An exposed phenylalanine, next to an arginine on a helical surface, marks the binding site on this target, a HEAT repeat domain-containing protein from a Dehalococcoidia bacterium. The binder is a nanobody, numbered here sequentially along its chain. All structures and changes in binding are computed, and none has been confirmed by measurement.

Target sequence: MKDIAELTKQLGEKDSGMRRSAAELLGSTADETVIDALIPVLKDENRFVRQEAVLALKKIGGSRAAEHLTQALNTEKNEFVRDFIKMALERLQSKESASS

Starting binder: QVQLQESGGGLVQAGGSLRLSCAVSGSISNILITGWYRQAPGKQREFVASIFSDGKLIYRDSVKGRFTISRDNAKNTVYLQMNSLKPEDTAVYYCNAAEDPPIRAFYDWNYWGQGTQVTVSS

The two are predicted to dock like this:
Amino acid sequence: MKDIAELTKQLGEKDSGMRRSAAELLGSTADETVIDALIPVLKDENRFVRQEAVLALKKIGGSRAAEHLTQALNTEKNEFVRDFIKMALERLQSKESASS
Amino acid sequence: QVQLQESGGGLVQAGGSLRLSCAVSGSISNILITGWYRQAPGKQREFVASIFSDGKLIYRDSVKGRFTISRDNAKNTVYLQMNSLKPEDTAVYYCNAAEDPPIRAFYDWNYWGQGTQVTVSS
């Protein structure tokens, strides 16, 4: 399995499938340090890469992920990606409420 | 150029099961993802489940564990097996397919079916 540094480098690959795979694998690390690597991916030219970054941030969770997803919702124009952002925020807000 | 035909909807009692089918035809070689959305009266359309060409699955949290998406490549058909149905699952279910857009694309390459009604009575 590639480490975080290798996956972060893969986020810059020309092939969108490679970038999408890296975003997915980074989300599986459950390591908040990868949030910084995923933030720029929310602006990737390919909507499926952006979608995967949203799902990765949802999986990592926490207030930093929610904050950046809220910001992404303000600028995202693709209706499918917007739907995933709203779903992710709903989950993260629900998880925050249930944490007591 | 891509056509989607849903079937399998109907009326079922709570706790029951239905299997939706989406037959995909036309110029399908570039389809990256196929999936299901639903729209209840007075609500926005929402994501339910999807399957990528490489087999990766995504589910809405509220259906995970109850719904299963699958694909028969020989028939170019995607299925949604819906178990433990609840009245809240009542909606028109739409099949959606999308291509991976090329870098210079000017539009979102999505295709929609006409929808199939699912009604779950209490």
């Amino acid at each position: 399995m590639k480490d975080i540094a290798e996956l972060t480098k893969q986020l810059g690959e020309k092939d969108s499938g490679m970038r999408r795979s890296a975003a997915e694998l980074l989300g599986s690390t459950a390591d908040e340090t990868v949030i910084d690597a995923l933030i720029p991916v929310l602006k990737d030219e390919n909507r499926f890469v952006r979608q995967e970054a949203v799902l990765a941030l949802k999986k990592i969770g926490g207030s930093r992920a929610a904050e950046h997803l809220t910001q992404a919702l303000n600028t995202e124009k693709n209706e499918f990606v917007r739907d995933f952002i709203k779903m992710a925020l709903e989950r993260l807000q629900s998880k925050e409420s249930a944490s007591s | 150029q891509v056509q989607l035909q849903e079937s399998g909807g109907g009326l079922v009692q709570a706790g029951g099961s239905l299997r939706l089918s989406c037959a995909v035809s036309g110029s399908i070689s570039n389809i990256l993802i196929t999936g299901w959305y639903r729209q209840a009266p007075g609500k926005q359309r929402e994501f339910v489940a999807s399957i990528f060409s490489d087999g990766k699955l995504i589910y809405r949290d509220s259906v995970k564990g109850r719904f299963t998406i699958s694909r028969d490549n020989a028939k170019n058909t995607v299925y949604l097996q819906m178990n433990s149905l609840k009245p809240e699952d009542t909606a028109v279910y739409y099949c959606n397919a999308a291509e991976d857009p090329p870098i210079r694309a000017f539009y979102d390459w999505n295709y929609w079916g006409q929808g199939t009604q699912v009604t779950v009575s209490s």

That phenylalanine is target Phe48, and the binder's Leu32, Ile33 and Pro101 gather around it. Each trial mutates the best binder so far, called the reference, and is compared with it.

Trial 1 changes isoleucine 33 to leucine, aspartate 54 to tyrosine and aspartate 100 to threonine. Ile33 in CDR1 rests on target Phe48, Asp54 in CDR2 has no lasting partner, and Asp100 in CDR3 hydrogen-bonds to target Ser16 and Asn46. The combination is predicted to reduce affinity greatly. No reliable binding arrangement emerges, so the loss cannot be traced to one mutation.

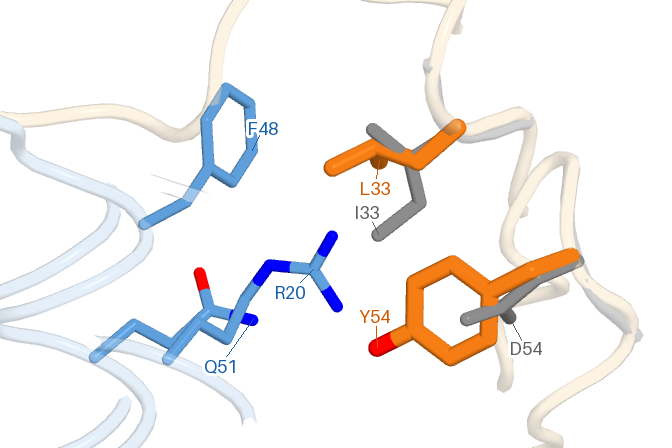
Aspartate 54 to tyrosine and isoleucine 33 to leucine are overlaid on the reference pose, with old side chains gray, new ones orange, and target Arg20, Phe48 and Gln51 blue. In every panel, a dashed line is a polar contact in that particular model; the description keeps to bonds found in a majority of the models.

Trial 2 changes only isoleucine 33 to arginine, at the same contact with target Phe48. Predicted affinity falls. The arginine still lies against the ring but comes close to target Arg47, and the positive charges probably repel.

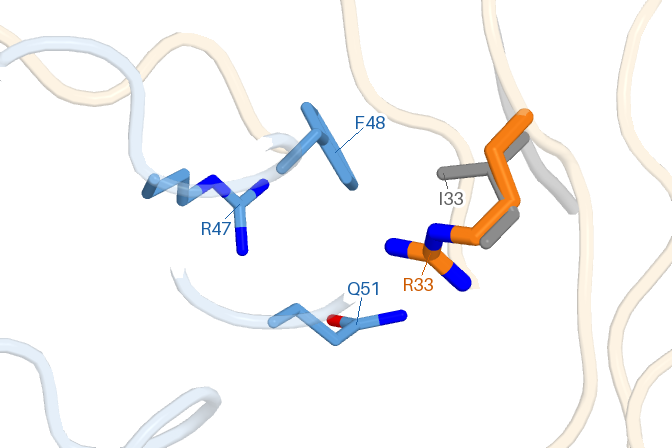
Isoleucine 33 to arginine is shown with target Arg47, Phe48 and Gln51.

Trial 3 changes phenylalanine 52 to aspartate, aspartate 108 to tyrosine and asparagine 110 to valine. Phe52 in CDR2 leans on target Arg20. In CDR3, Asp108 forms a salt bridge with target Arg47 and a hydrogen bond with Asn78, while Asn110 hydrogen-bonds to target Arg47 and touches Phe80. The variant is expected to bind far more loosely. Its placement is uncertain, possibly because Arg47 loses both polar partners.

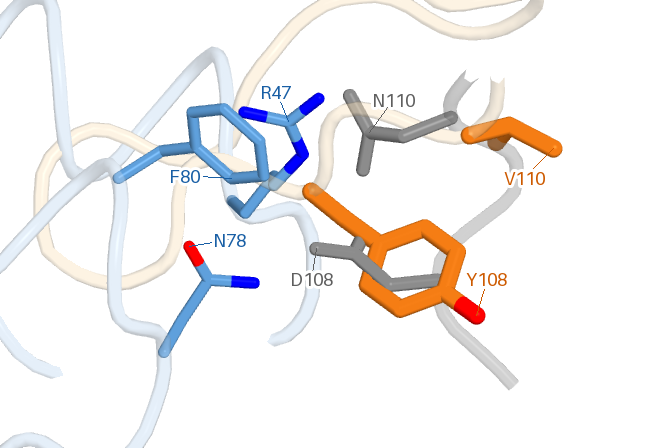
Aspartate 108 to tyrosine and asparagine 110 to valine are overlaid on the reference pose beside target Arg47, Asn78 and Phe80.

Trial 4 changes leucine 57 to isoleucine, at a CDR2 position with no persistent target contact. This leaves the modelled binder about as sticky as before. The isoleucine finds no partner either, which likely explains the indifference, and it is not kept.

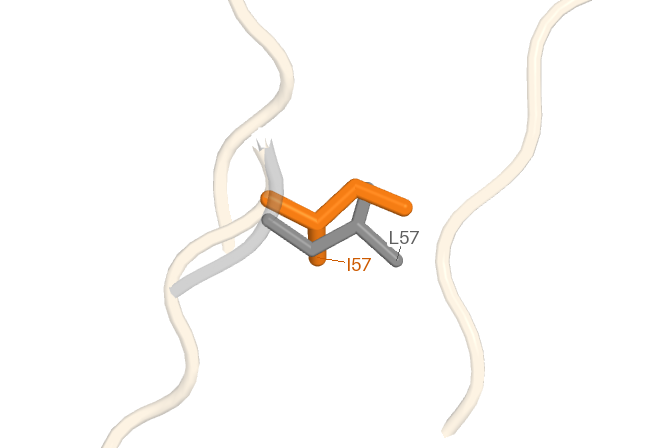
Leucine 57 to isoleucine is shown with no target residue near enough to draw.

Trial 5 changes isoleucine 58 to arginine, glutamate 99 to leucine, isoleucine 103 to leucine and aspartate 108 to asparagine. Ile58 in CDR2 sits against target Leu55. In CDR3, Glu99 and Ile103 graze target Phe48 and Glu45 respectively, and Asp108 pairs with target Arg47. With these mutations, the complex is predicted to be much less stable. The new contacts cannot be assigned, though disturbing both a hydrophobic contact and a salt bridge is a plausible cause.

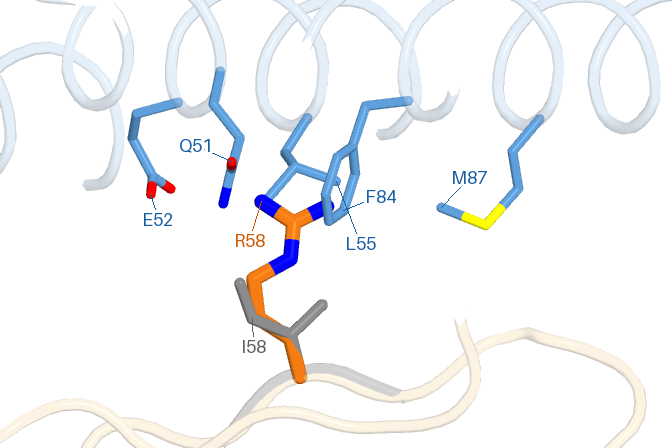
Isoleucine 58 to arginine is overlaid on the reference pose near target Leu55, Phe84 and Met87.

Trial 6 isolates isoleucine 58 to arginine, beside target Leu55. This alone is computed to be strongly affinity-reducing. No dependable pose results, suggesting that this hydrophobic patch cannot accommodate a long, charged side chain.

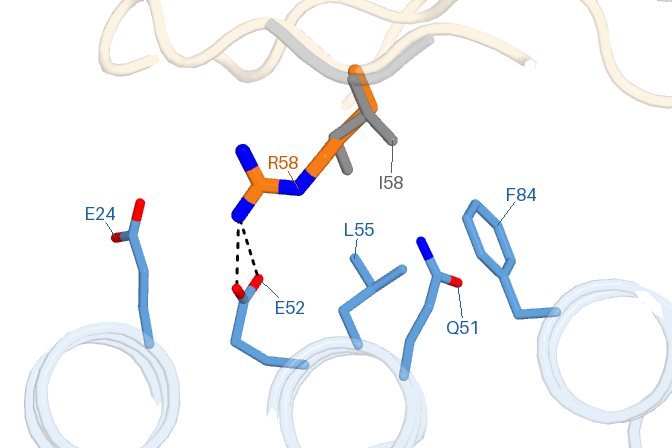
Isoleucine 58 to arginine is shown with target Glu24, Gln51, Glu52, Leu55 and Phe84.

Trial 7 changes lysine 56 to arginine, alanine 98 to glutamine and asparagine 110 to glycine. Lys56 in CDR2 forms salt bridges with target Glu24 and Glu52, Ala98 in CDR3 brushes target Arg47 and Phe48, and Asn110 engages target Arg47 and Phe80. Computed affinity drops. Arg56 keeps the bridges, and Gln98 hydrogen-bonds to target Arg47 and touches Phe48 and Phe80. However, Gly110 gives up its hydrogen bond and binder Asp100 loses target Ser16, and such losses may outweigh the gains.

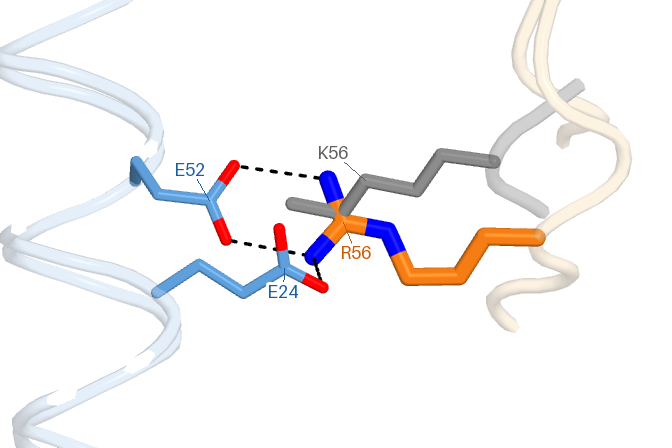
Lysine 56 to arginine is shown with target Glu24 and Glu52.

Trial 8 changes lysine 56 to glutamine, aspartate 100 to methionine and asparagine 110 to valine. The old residues make polar contacts with the target's glutamate pair, its Ser16 and Asn46, and its Arg47, respectively. Binding is predicted to be much looser. The variant has no trustworthy pose, perhaps because so much polar pairing disappears at once.

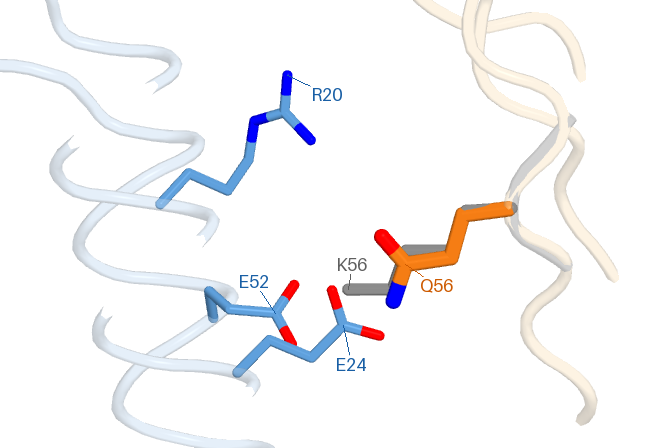
Lysine 56 to glutamine is overlaid on the reference pose near target Arg20, Glu24 and Glu52.

Trial 9 changes aspartate 54 to proline, aspartate 100 to glutamate, isoleucine 103 to leucine and aspartate 108 to tryptophan. Asp54 and Ile103 make little or no contact, whereas Asp100 holds target Ser16 and Asn46, and Asp108 holds target Arg47 and Asn78. The mutations render the modelled binder far less sticky. Its contacts are unresolved, but longer or bulkier side chains may not reproduce what those two aspartates do.

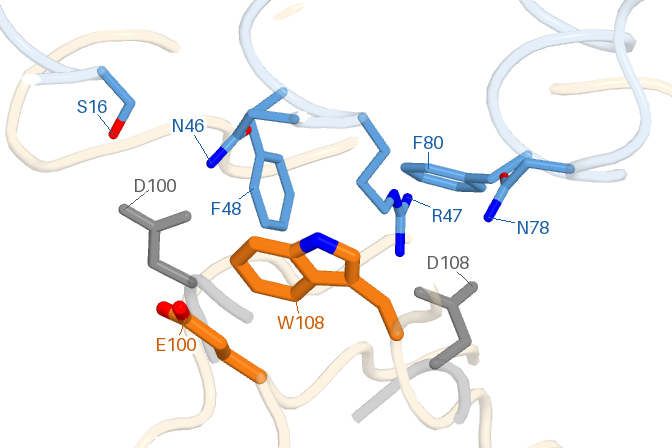
Aspartate 108 to tryptophan and aspartate 100 to glutamate are shown with target Ser16, Asn46, Arg47 and Asn78.

Trial 10 changes leucine 32 to arginine, aspartate 100 to proline and asparagine 110 to arginine. Leu32 in CDR1 touches target Phe48, Asp100 bonds to target Ser16 and Asn46, and Asn110 bonds to target Arg47. The resulting complex is expected to be far less stable. It has no well-defined geometry, and added positive charge near the target's arginines is one possible reason.

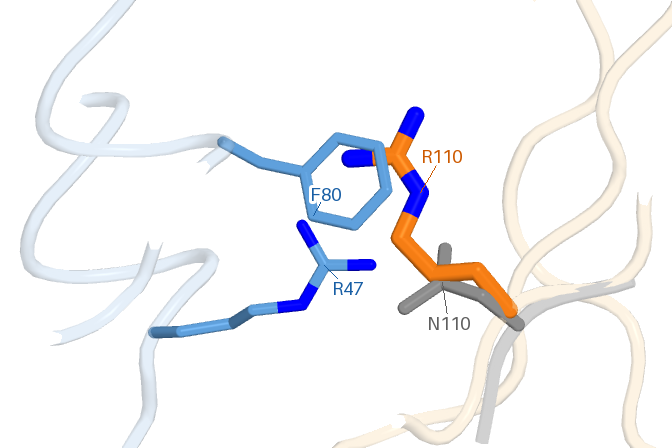
Asparagine 110 to arginine is overlaid on the reference pose beside target Arg47 and Phe80.

Trial 11 changes aspartate 100 to glycine, removing the side chain at the contact with target Ser16 and Asn46. The mutation is predicted to cut affinity sharply. The binder can no longer be placed reliably. Lost hydrogen bonds, perhaps with a floppier loop, could explain this, and the earlier variants lacking Asp100 fit that reading.

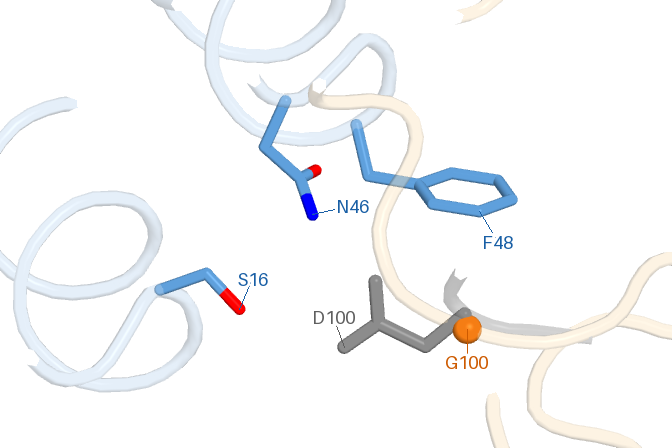
Aspartate 100 to glycine is overlaid on the reference pose near target Ser16, Asn46 and Phe48.

Trial 12 changes leucine 32 to isoleucine, aspartate 108 to serine and asparagine 110 to tyrosine. Leu32 meets target Phe48, and the other two bond to target Arg47. Predicted affinity declines. Ile32 and Tyr110 preserve the packing against target Phe48 and Phe80, but Ser108 hardly reaches Arg47, so the likely cost is the polar grip on that arginine.

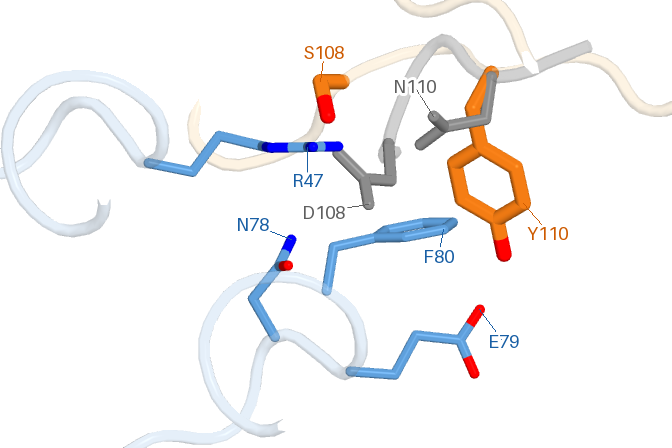
Asparagine 110 to tyrosine and aspartate 108 to serine are shown with target Arg47, Asn78, Glu79 and Phe80.

Trial 13 changes isoleucine 33 to valine, shortening a side chain that lies on target Phe48. The variant is predicted to bind more tightly and becomes the reference. Valine keeps the contact, while binder Phe47 loses touch with target Met87. A smaller hydrophobic group may fit more comfortably, but the contacts alone do not explain the gain.

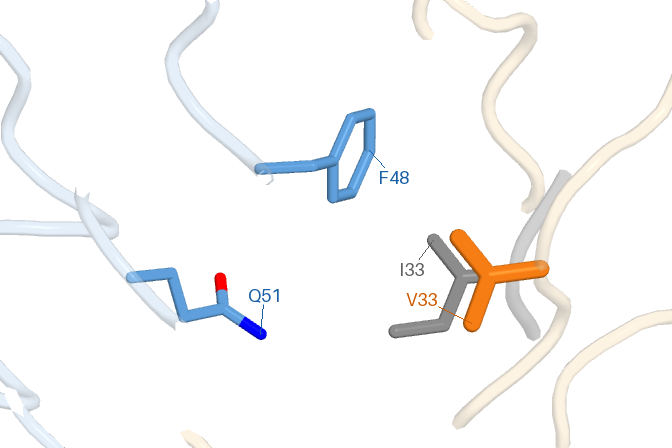
Isoleucine 33 to valine is shown with target Phe48 and Gln51.

Trial 14 changes isoleucine 58 to leucine, where the reference now touches target Leu55 and Phe84. The modelled binder is hardly more or less sticky. Leucine meets the same residues, suggesting that either hydrophobic shape serves, and Ile58 stays.

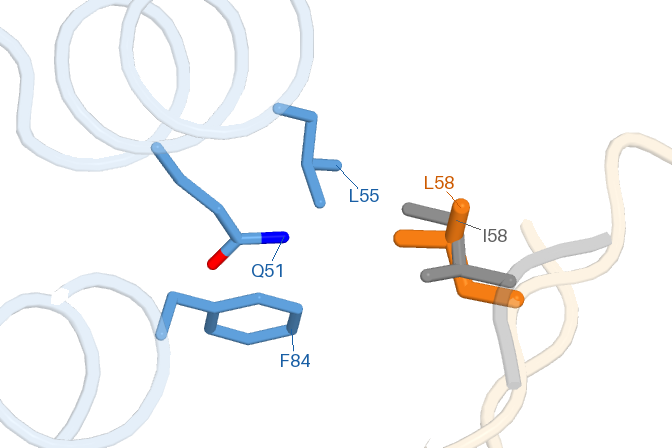
Isoleucine 58 to leucine is shown with target Gln51, Leu55 and Phe84.

Trial 15 changes phenylalanine 52 to tyrosine, lysine 56 to arginine, leucine 57 to isoleucine and phenylalanine 106 to tyrosine. Phe52 lies against target Arg20 and Phe48, and Lys56 bridges target Glu24 and Glu52. Leu57 and CDR3's Phe106 have no regular partners. The complex is predicted to be more stable, and all four mutations are carried forward. Tyr52 retains the packing, Arg56 keeps both bridges while also resting against target Glu52, and the other two stay out of contact. The broader reach of arginine may help, but no mutation is isolated, and Arg56 also appears in the weaker variant of trial 7.

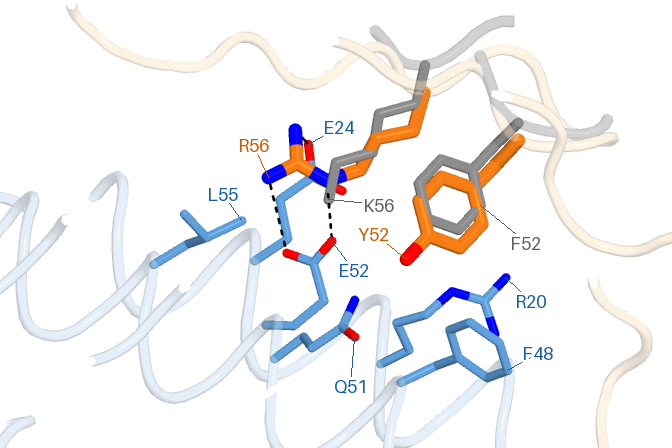
Lysine 56 to arginine and phenylalanine 52 to tyrosine are shown with target Arg20, Glu24, Phe48 and Glu52.

Trial 16 changes aspartate 54 to glycine, tryptophan 109 to isoleucine and asparagine 110 to aspartate. Asp54 skims target Arg20, Trp109 in CDR3 has no firm contact, and Asn110 engages target Arg47 and Phe80. The set is computed to be affinity-enhancing and joins the reference. Asp110 trades the old contacts for a salt bridge to Arg47, while Gly54 and Ile109 find no steady partners. Binder Asp100 also gains a bridge to target Arg20. Better charge pairing is a likely reason, although the three mutations cannot be separated.

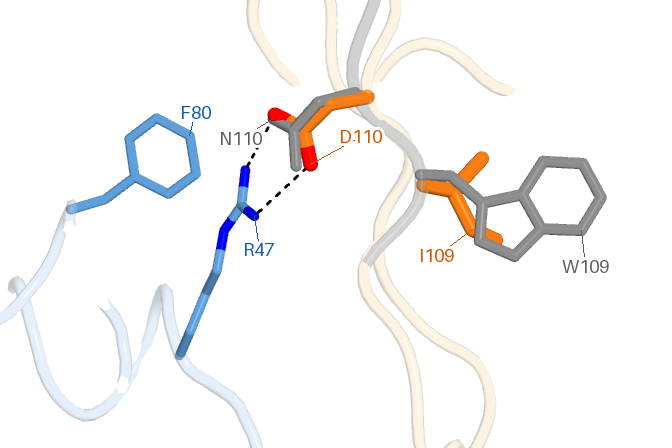
Asparagine 110 to aspartate and tryptophan 109 to isoleucine are shown with target Arg47 and Phe80.

Trial 17 changes tyrosine 52 to glutamate, replacing a ring that rests on target Phe48. Predicted affinity falls steeply. The new carboxylate sits near the target's own Glu52, and binder Ile58 loses target Leu55 and Phe84. Repulsion and lost aromatic packing probably both contribute.

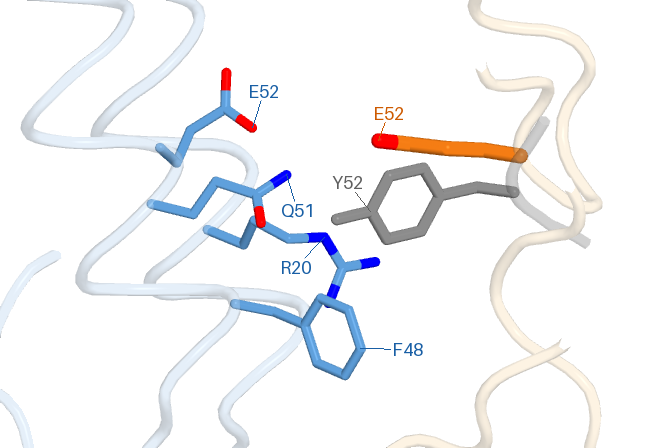
Tyrosine 52 to glutamate is shown with target Arg20, Phe48, Gln51 and Glu52.

Trial 18 changes leucine 32 to isoleucine, tyrosine 52 to aspartate, arginine 104 to asparagine and aspartate 108 to phenylalanine. Leu32 touches target Arg20 and Phe48, Tyr52 shares that ring, Arg104 in CDR3 grazes target Glu45, and Asp108 bonds to target Arg47 and Asn78. Much looser binding is expected. Ile32 makes only glancing contact, and Asp52 and Asn104 make none that lasts. Phe108 lies against target Asn46, Arg47 and Phe48, which apparently cannot make up for the missing salt bridge and packing.

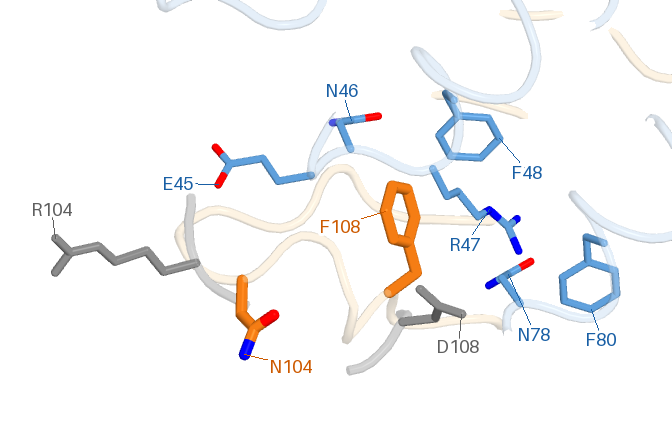
Aspartate 108 to phenylalanine and arginine 104 to asparagine are shown with target Glu45, Asn46, Arg47 and Phe48.

Trial 19 changes tyrosine 52 to leucine, aspartate 100 to leucine and proline 101 to histidine. Tyr52 and CDR3's Pro101 flank target Phe48, and Asp100 links target Ser16, Asn46 and Arg20. These mutations make the modelled binder much less sticky. Leu100 reaches Phe48, but Leu52 and His101 leave it, and binder Arg56 comes near the like charge of target Arg20. Losing both the polar links and the original cover over the ring is the probable cause.

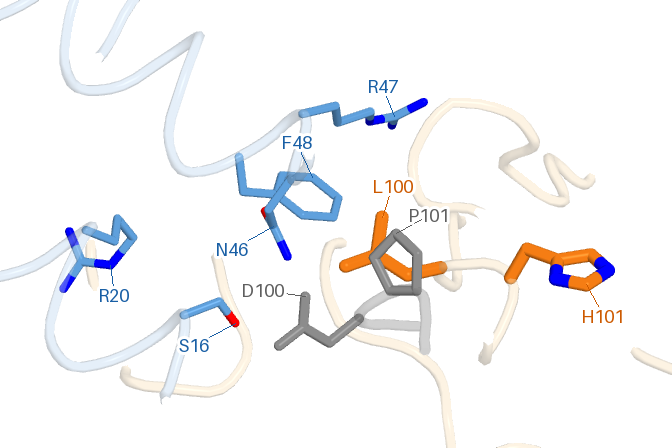
Aspartate 100 to leucine and proline 101 to histidine are shown with target Ser16, Arg20, Asn46 and Phe48.

The best design is the reference from trial 16, predicted to bind far better than the start. It carries Val33, Tyr52, Gly54, Arg56, Ile57, Tyr106, Ile109 and Asp110.

Final binder: QVQLQESGGGLVQAGGSLRLSCAVSGSISNILVTGWYRQAPGKQREFVASIYSGGRIIYRDSVKGRFTISRDNAKNTVYLQMNSLKPEDTAVYYCNAAEDPPIRAYYDIDYWGQGTQVTVSS

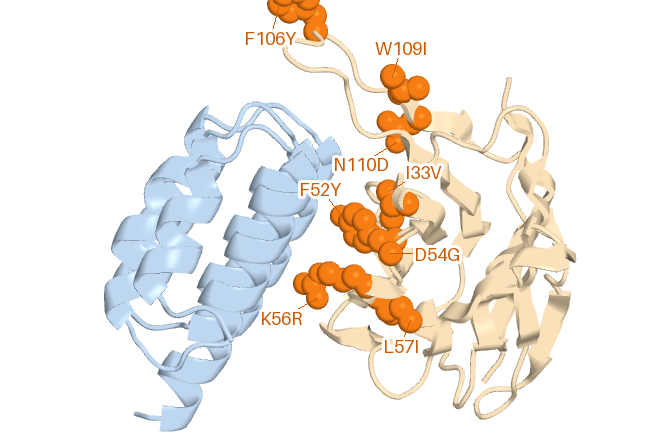
The whole final complex shows the target in pale blue, the binder in pale orange and the side chains that differ from the start as orange spheres.

The predictions favor a binder that surrounds target Phe48 with nonpolar surface: Leu32, a small valine at 33, an aromatic ring at 52 and Pro101. Isoleucine or leucine at 58 suits target Leu55 and Phe84. Around this core they favor matched charges, with Asp100 facing target Ser16, Asn46 and Arg20, Asp108 and Asp110 facing target Arg47, and a basic residue at 56 facing target Glu24 and Glu52. The framework, untested by these mutations, extends the interface, with Tyr37 and Trp112 on target Phe80, Phe47 on target Phe84, and salt bridges from binder Arg45, Arg60 and Asp61.

The predictions disfavor arginine at binder position 33 or 58, an acid at 52 and the loss of Asp100. Every variant that replaces Asp108 also fares worse, though always in the company of other mutations.